Substitutions in an antibody Fv against a Crossiella DUF7878 protein

The binder covered a mixed surface on a DUF7878 domain-containing protein from Crossiella: a short acidic stretch of helix, parts of several strands, and loops carrying both polar and hydrophobic side chains. Every structure here, and every gain, loss or tie, was a computational estimate rather than a measurement.

Target (possibly one domain of the protein): MVELELTGLAGPGSGGHSAAEISENVEGTLRLLDDGRELYAEQDFPVVKLAAALRRWLAVPAAGRASFSFDDDSFAMSQGVLVIDRVPDGWRFGSVYAPGEFSAALPDTAADQVVLIFLATLRREFAQLLGRELEQYC

Starting Fv: VH: EVQLQQSGAELVRPGASVKLSCKASGYGVKRSYIHWVKQTPVHGLEWIGAIKIKSSKTVYNQKFKGKATLTADISSTTAYMELRSLTSEDSAVYFCISIDGSKGRDYWGQGTTLTVSS VL: DIVMTQSPSSLAVSAGEKVTLSCKSSQSLLFRFTDKNYLAWYQQKPGLSPTLLIYWASDRASGVPDRFTGSGSGTDFTLTITSVQAEDLAVYYCKQSLVPPTFGGGTKLEIK

A model of the two together, with the target as the first chain:
């Protein structure tokens, strides 16, 4: 089972933050797991920005959907921080920060579920942290 | 808008160390990497490394790992580069850079000229 | 490391002429997940800091005149200036950013 695990969600300090500040300052530990084996892990991950990118990717039907790359200037190598590679037998999850550590290939439905579970977890924890709906920031 | 202000020119003797500064301002600059680049007539532009001011995370070009040390001070939003064991090969203009890749923009400091002379 | 090779090292042209600058990389700069080439062009006028002209091989940075055109893919890239002006006197550098960045040696453009 491939998972995008989120732990340790934290927000900016005292209140009075704009939507952009929330989007950039809400961070968590992101782990990419394949049958419990950690392929990639990153602390202080900008998970709201990742969620926005993943939602745009999911909005495209799988038959015409390209590979995914999360790119962000908060990383020294800003491209390919998380990738979802379209291969002949489905989708493989990986990162440029863990070269050669790609997941097993997943069919369309299973790849979508990995992303949907991450988004649901983030929505739930974001609401607990800030008392607001994640969708206002994605 | 990001702005980068670098420290002034330095004239130093071989064997000494020097610490160059790059003061940054603007939205989000603490969460981005500040890159350092060396410029000489012989080698052109060479990437030294980068530091994220918020976390002090660093990445180095292996060529410069024994030469350069990158540090940062979050309260003053300033990145520093220390160059040690100076030789004439370290004489250069040094730039700091903030990259905004999503907008196709780079912000360059004005450069610091380092002259290493006996 | 990805080695970046620029040619020519220098050239001099009259105002209004078309110039073509070459940049070649030792490895493909195409990132297959984004289908972008991580190649940028910089202009450095005498006494000034470099400024970004082109990113992703062919996208003009904000405020860059239309006479500057980037093209190419993979390992072979070109910067074209279609009608050179006196203010274009500069050294032009290419840079890859697919991996830790490296720069080309530069091309010095002079206006006769």
């Amino acid at each position: 089972m491939v998972e995008l695990e989120l732990t340790g969600l934290a927000g900016p300090g005292s209140g009075g933050h704009s939507a952009a500040e929330i989007s950039e300052n809400v961070e968590g530990t992101l782990r990419l797991l394949d049958d419990g084996r950690e392929l990639y892990a990153e602390q202080d991950f900008p998970v709201v920005k990742l969620a926005a990118a993943l939602r745009r990717w999911l909005a495209v039907p799988a038959a015409g959907r390209a590979s995914f790359s999360f790119d962000d200037d908060s990383f020294a190598m800003s491209q390919g921080v998380l990738v979802i590679d379209r291969v002949p037998d489905g989708w493989r999850f990986g990162s440029v920060y863990a070269p050669g550590e790609f997941s097993a290939a997943l069919p369309d439905t299973a790849a979508d579920q990995v992303v949907l579970i991450f988004l649901a977890t983030l929505r739930r924890e974001f609401a607990q942290l800030l008392g607001r709906e994640l969708e206002q920031y994605c | 808008e990001v702005q980068l202000q670098q420290s002034g020119a330095e004239l130093v003797r071989p064997g000494a160390s020097v610490k160059l500064s790059c003061k940054a301002s603007g939205y989000g600059v603490k969460r981005s990497y500040i890159h350092w680049v060396k410029q000489t007539p012989v080698h052109g532009l060479e990437w030294i490394g980068a530091i994220k001011i918020k976390s002090s995370k660093t990445v180095y070009n292996q060529k410069f790992k024994g030469k350069a040390t990158l540090t940062a001070d979050i309260s003053s939003t300033t990145a520093y580069m220390e160059l040690r064991s100076l030789t004439s090969e370290d004489s250069a203009v040094y730039f700091c850079i903030s990259i905004d890749g999503s907008k196709g923009r780079d912000y360059w400091g004005q450069g610091t000229t380092l002259t290493v002379s006996s | 490391d990805i080695v970046m090779t620029q040619s020519p090292s220098s050239l001099a042209v009259s105002a209004g002429e078309k110039v073509t600058l070459s940049c070649k990389s030792s490895q493909s700069l195409l990132f297959r997940f984004t289908d972008k080439n991580y190649l940028a062009w910089y202009q450095q006028k005498p006494g000034l800091s470099p400024t970004l002209l082109i990113y992703w091989a062919s996208d003009r940075a904000s405020g860059v005149p239309d006479r500057f055109t980037g093209s190419g893919s993979g390992t072979d890239f070109t910067l074209t200036i279609t009608s050179v002006q006196a203010e274009d006197l500069a050294v032009y550098y290419c840079k890859q950013s697919l991996v830790p960045p490296t720069f080309g040696g530069g091309t010095k453009l002079e206006i006769k």

HC and LC mark the binder's heavy and light chains, each numbered sequentially rather than by an antibody scheme. Each mutant was made from, and compared with, the best design so far, called the working design.

1. LC Y38I replaced a CDR-L1 tyrosine that rested against target Gln79. Our calculations indicated that it disfavored complex formation. Isoleucine still reached Gln79, but LC Phe31 lost target Val96, while HC Tyr33 and HC Lys52 rearranged their contacts around target Ser74. Touching Gln79 was evidently not enough, and the tyrosine may have helped to seat the neighboring loops.

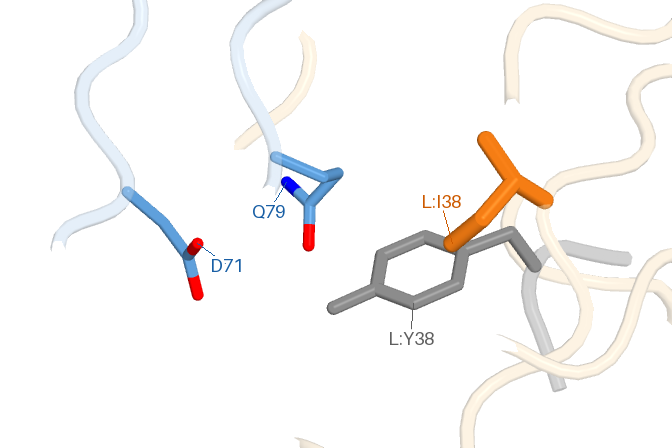
LC Y38I near target Asp71 and Gln79, with the old side chain gray, the new one orange and target residues blue. The close-ups each come from a single predicted structure, whose polar contacts are dashed; the discussion ignores those that don't recur across predictions.

2. LC F33L changed a CDR-L1 ring that lay across target Val83, Asp85 and Phe102. The F33L form was predicted to grip the target far less tightly. No reliable bound arrangement emerged, so its contacts could not be read. Leucine is hydrophobic too, which suggested that this patch needed the breadth and flatness of a ring.

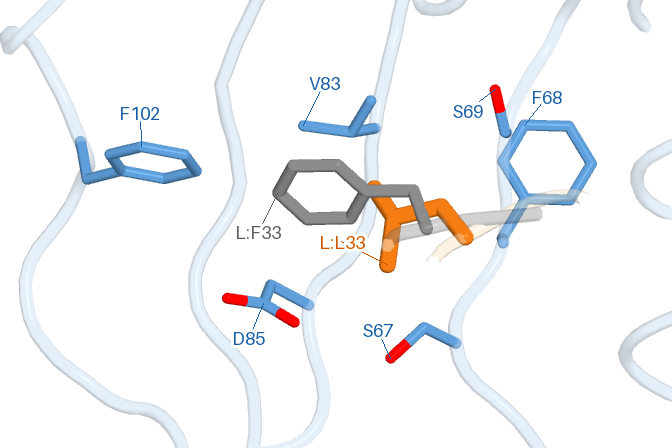
LC F33L beside target Val83, Asp85 and Phe102.

3. LC F33Y added a hydroxyl to that same ring over target Val83, Asp85 and Phe102. The predicted hold on the target was neither tighter nor looser. Tyrosine covered the same residues, consistent with the ring doing the work and the hydroxyl merely being tolerated. Phenylalanine stayed.

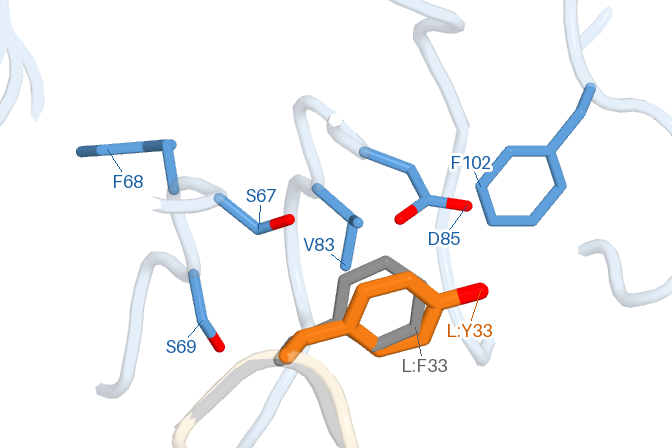
LC F33Y with target Val83, Asp85 and Phe102.

4. LC T34V swapped a hydroxyl for a methyl on a CDR-L1 residue that only grazed target Ser69 and Asp71. Within the binder, this change sharply decreased the computed affinity. The mutant could not be placed on the target with confidence. Such light contacts did not explain so large a loss, though the hydroxyl may have suited its polar surroundings or supported the loop's shape.

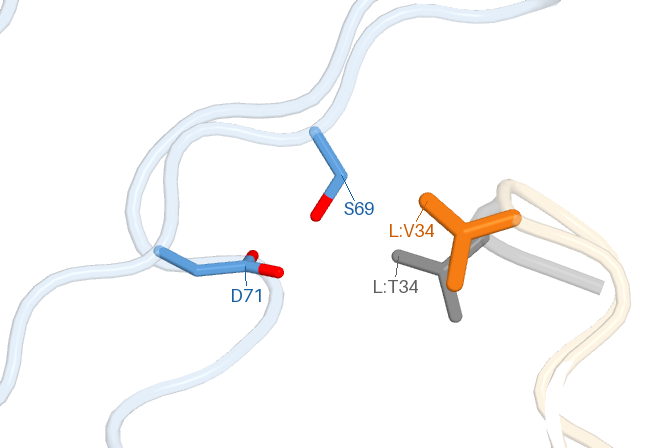
LC T34V overlaid on the working design's pose, near target Ser69 and Asp71.

5. HC G101S gave a side chain to a CDR-H3 glycine whose backbone hydrogen-bonded to target Asp73. In the model, it appeared to enhance binding. Serine kept the backbone bond and added its own to Asp73. Elsewhere, HC Ser32 settled against Asp73 and HC Lys54 gained a hydrogen bond to target Asn25. A small hydroxyl donor is a natural partner for a carboxylate, which probably accounted for the gain. This mutant became the working design.

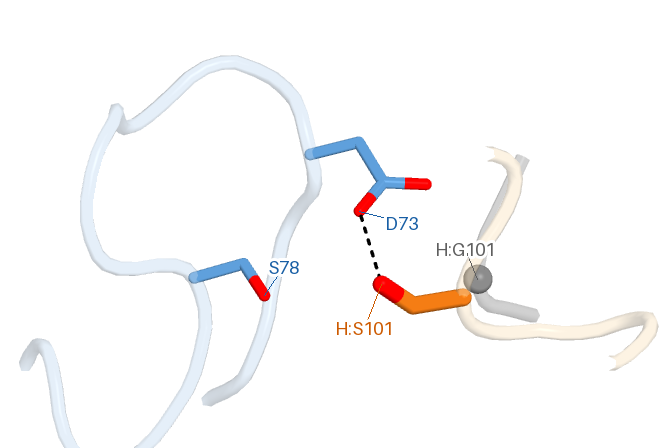
HC G101S near target Asp73 and Ser78.

6. LC Y38F removed the hydroxyl from the tyrosine lying against target Gln79. Our calculations indicated that it strongly disfavored complex formation. The ring still met Gln79, but the backbone of LC Ser97 lost its hydrogen bond to that residue. Since isoleucine had also fared poorly, the hydroxyl seemed to matter, perhaps by organizing this polar corner, although no direct bond from it to the target was seen.

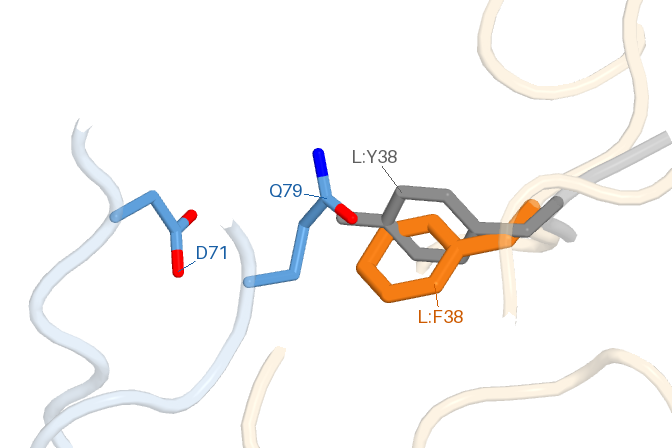
LC Y38F beside target Asp71 and Gln79.

7. HC K52H replaced a CDR-H2 lysine that leaned on target Ser74 and hydrogen-bonded to its backbone. The K52H form was expected to grip the target much less tightly. Histidine stayed in contact with Ser74 but lost the hydrogen bond. Being shorter, stiffer and mostly uncharged, it was probably a poor stand-in for a flexible amine reaching a backbone carbonyl on an acidic surface.

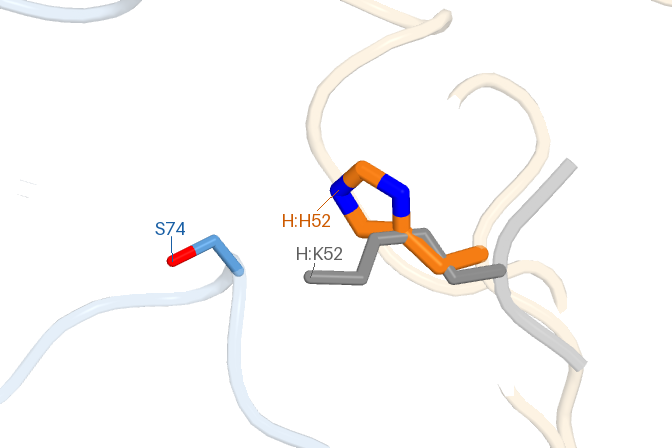
HC K52H next to target Ser74.

8. LC P100F enlarged a CDR-L3 proline that just brushed target Met77. The effect on the modeled hold was to tighten it. Phenylalanine made substantial contact with Met77, with no other contacts changing. Methionine's flexible, nonpolar side chain fits well against hydrophobic partners, so better filling of this space was the likely reason. The substitution joined HC G101S in the working design.

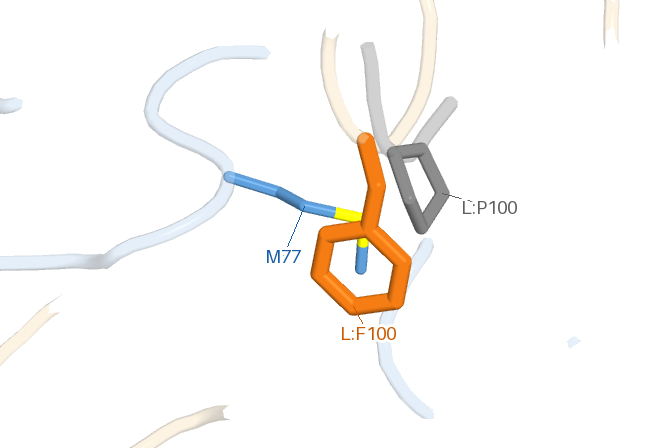
LC P100F beside target Met77.

9. HC I99V trimmed a CDR-H3 isoleucine in marginal contact with target Asp73. This change did not appreciably alter the predicted affinity. Valine was equally peripheral, suggesting that the extra carbon contributed little to the interface. Isoleucine was retained.

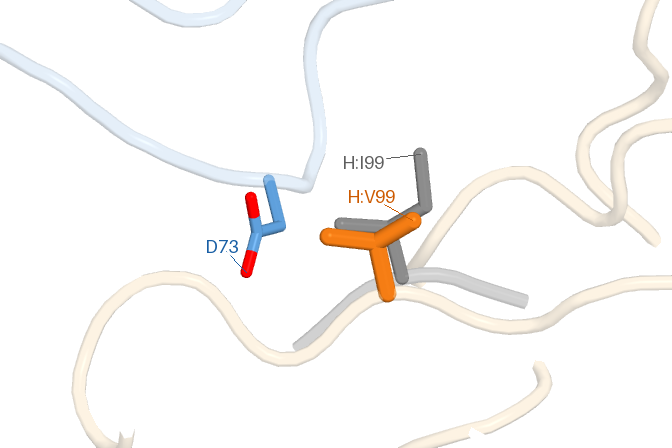
HC I99V near target Asp73.

10. HC S102H put a ring in place of a CDR-H3 serine that skimmed target Asp73. As modeled, it appeared to leave binding essentially unaffected. Histidine grazed both Asp71 and Asp73 on the target without bonding to either, and HC Tyr27 lost its hydrogen bond to the backbone of target Glu21. Proximity to acidic residues apparently earned little without a well-aimed interaction, and serine stayed.

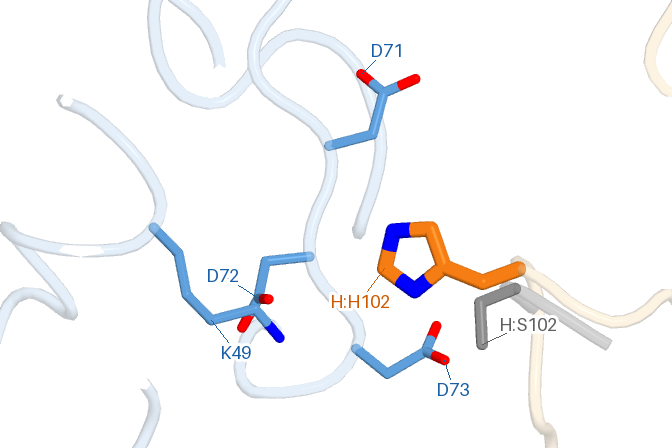
HC S102H among target Lys49, Asp71, Asp72 and Asp73.

11. HC D100S removed a CDR-H3 negative charge that sat close to the like charge of target Asp73. Our calculations indicated that it was about neutral toward complex formation. The new serine hydrogen-bonded to Asp73, but HC Ser101 lost its side-chain bond there. One donor seemed simply to replace another, and relieving the apparent repulsion brought no net gain. The substitution was not kept.

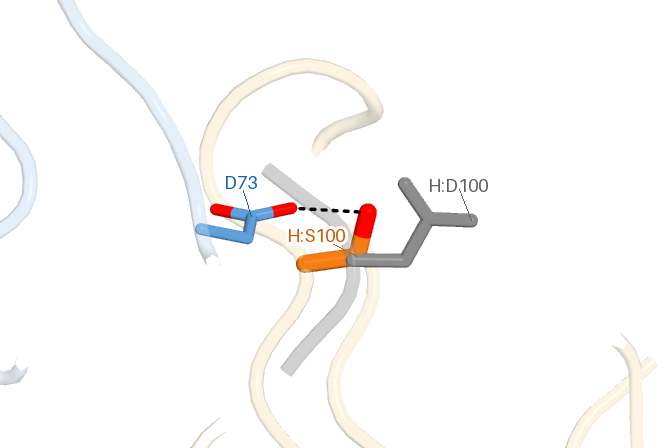
HC D100S beside target Asp73.

12. LC Y38F again stripped the hydroxyl from the ring against target Gln79, now with HC G101S and LC P100F both present. This form was predicted to grip the target less tightly. Phenylalanine kept the Gln79 contact, and this time the LC Ser97 bond survived. That might explain the milder penalty, but the contacts did not account for the loss that remained.

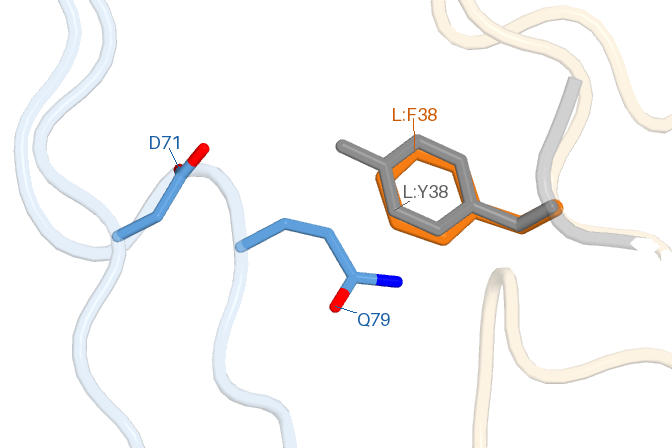
LC Y38F in the updated working design, with target Asp71 and Gln79.

13. LC F100L exchanged the ring against target Met77 for a branched aliphatic side chain. The computed hold came out about the same. Leucine also nestled against Met77, so this site appeared to want hydrophobic bulk without insisting on a ring, unlike LC position 33. Phenylalanine remained in the working design.

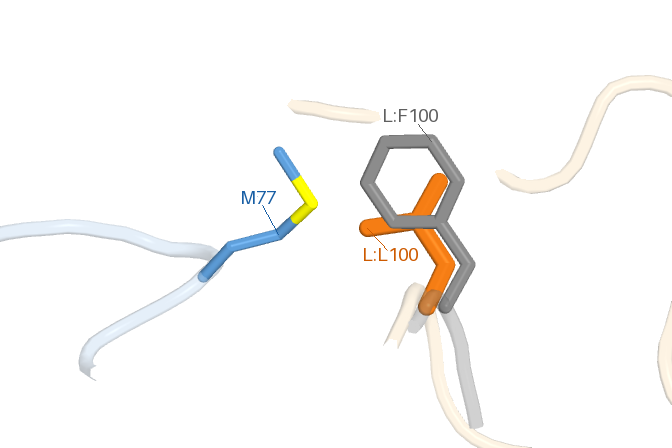
LC F100L next to target Met77.

14. LC T34V revisited, in the current working design, the threonine at the fringe of target Ser69 and Asp71. The change decreased the predicted affinity, though less severely than before. Valine brushed only Ser69, while HC Lys54 lost its hydrogen bond to target Asn25 and HC Lys57 its salt bridge to target Asp44. Losses on the other chain hinted at a shift in how the whole Fv sat, but the cause stayed uncertain.

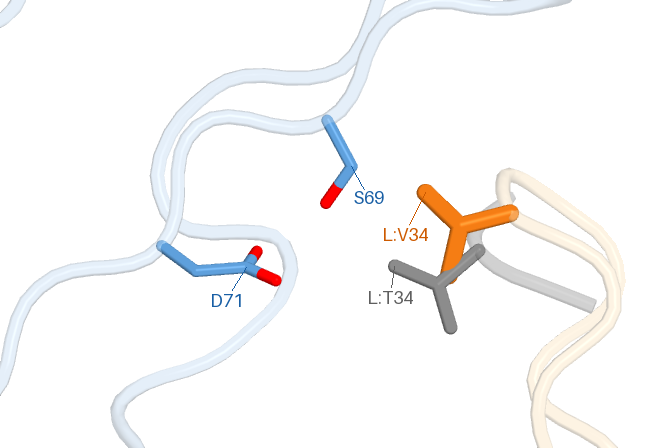
LC T34V in the updated working design, near target Ser69 and Asp71.

15. LC F33E put a carboxylate in place of the ring covering target Val83, Asp85 and Phe102. In the model, it appeared to impair binding severely. As with leucine, no dependable complex was obtained. Loss of the ring was the common factor, and a negative charge beside Asp85 and a hydrophobic patch was probably a further liability.

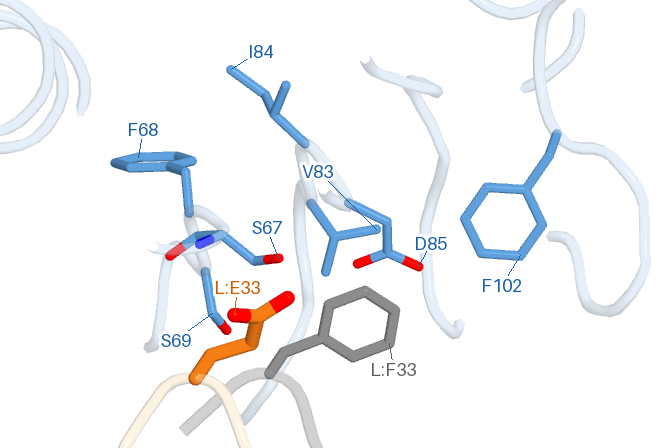
LC F33E with target Val83, Asp85 and Phe102.

16. LC L98I altered the branching of a CDR-L3 residue whose backbone hydrogen-bonded to target Gln79. Our calculations indicated that it was roughly neutral toward complex formation. The bond persisted, as one might expect when the main chain makes the contact and the side chains are similar. Leucine stayed.

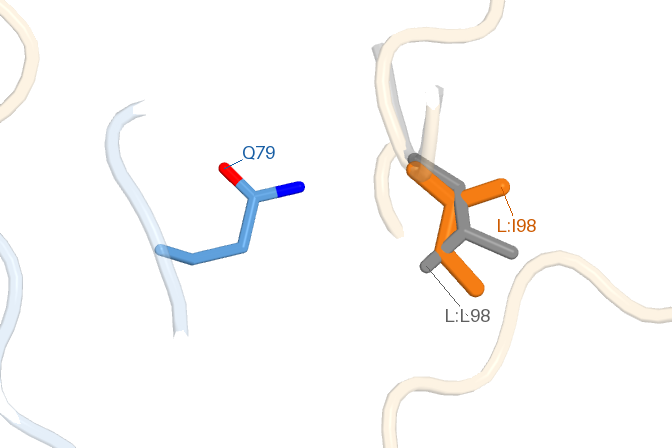
LC L98I beside target Gln79.

17. HC D100N neutralized the aspartate near target Asp73 while keeping its size. The D100N form was predicted to grip the target about as tightly. Asparagine made only glancing contact with Asp73, and HC Lys54 lost its hydrogen bond to target Asn25. Together with the serine mutant, this suggested that the neighboring negative charges cost little overall. Aspartate was retained.

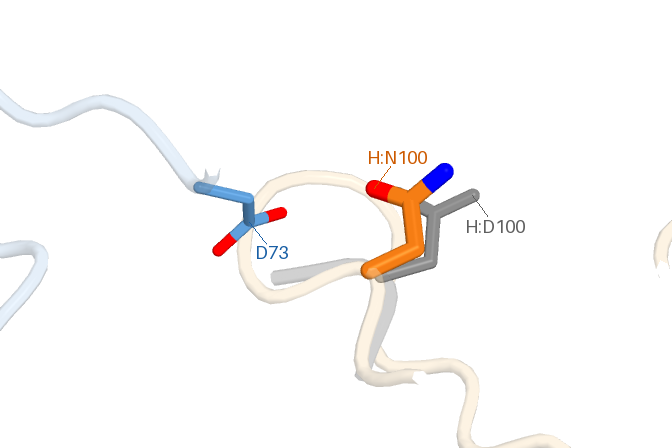
HC D100N near target Asp73.

The best design overall carried HC G101S + LC P100F. It was predicted to bind better than the starting Fv, and its interface was modeled with confidence.

Final Fv: VH: EVQLQQSGAELVRPGASVKLSCKASGYGVKRSYIHWVKQTPVHGLEWIGAIKIKSSKTVYNQKFKGKATLTADISSTTAYMELRSLTSEDSAVYFCISIDSSKGRDYWGQGTTLTVSS VL: DIVMTQSPSSLAVSAGEKVTLSCKSSQSLLFRFTDKNYLAWYQQKPGLSPTLLIYWASDRASGVPDRFTGSGSGTDFTLTITSVQAEDLAVYYCKQSLVFPTFGGGTKLEIK

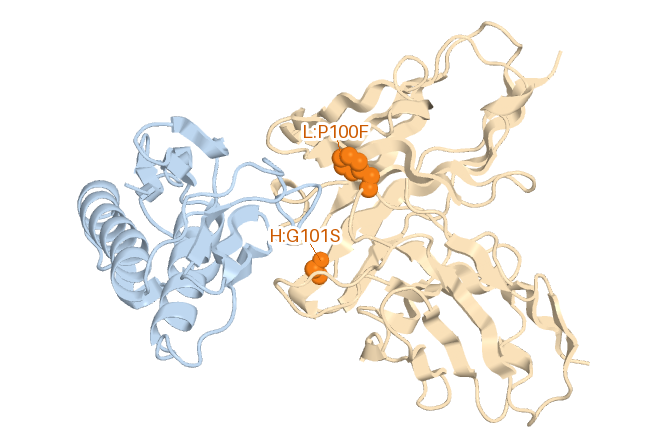
The whole final complex, with the target pale blue, the binder pale orange and the side chains of HC G101S + LC P100F as orange spheres.

For this target, the predictions favored an aromatic ring at LC 33 over target Val83, Asp85 and Phe102, tyrosine at LC 38 against target Gln79, and threonine at LC 34. They also favored lysine at HC 52 to reach the backbone of target Ser74, a small hydrogen-bond donor at HC 101 for target Asp73, and a bulky hydrophobe, phenylalanine or leucine, at LC 100 against target Met77.

Around those positions, the final model paired HC Arg31, HC Lys54, HC Lys57 and LC Arg32 with acidic target residues, and laid HC Tyr27, HC Tyr33 and LC Phe31 against the surface, though none of these was varied. HC 99, 100 and 102 and LC 98 tolerated the substitutions tried without benefiting. The predictions argued against losing the ring at LC 33, putting histidine at HC 52, or removing the hydroxyl at LC 34 or LC 38, however conservative those last swaps looked.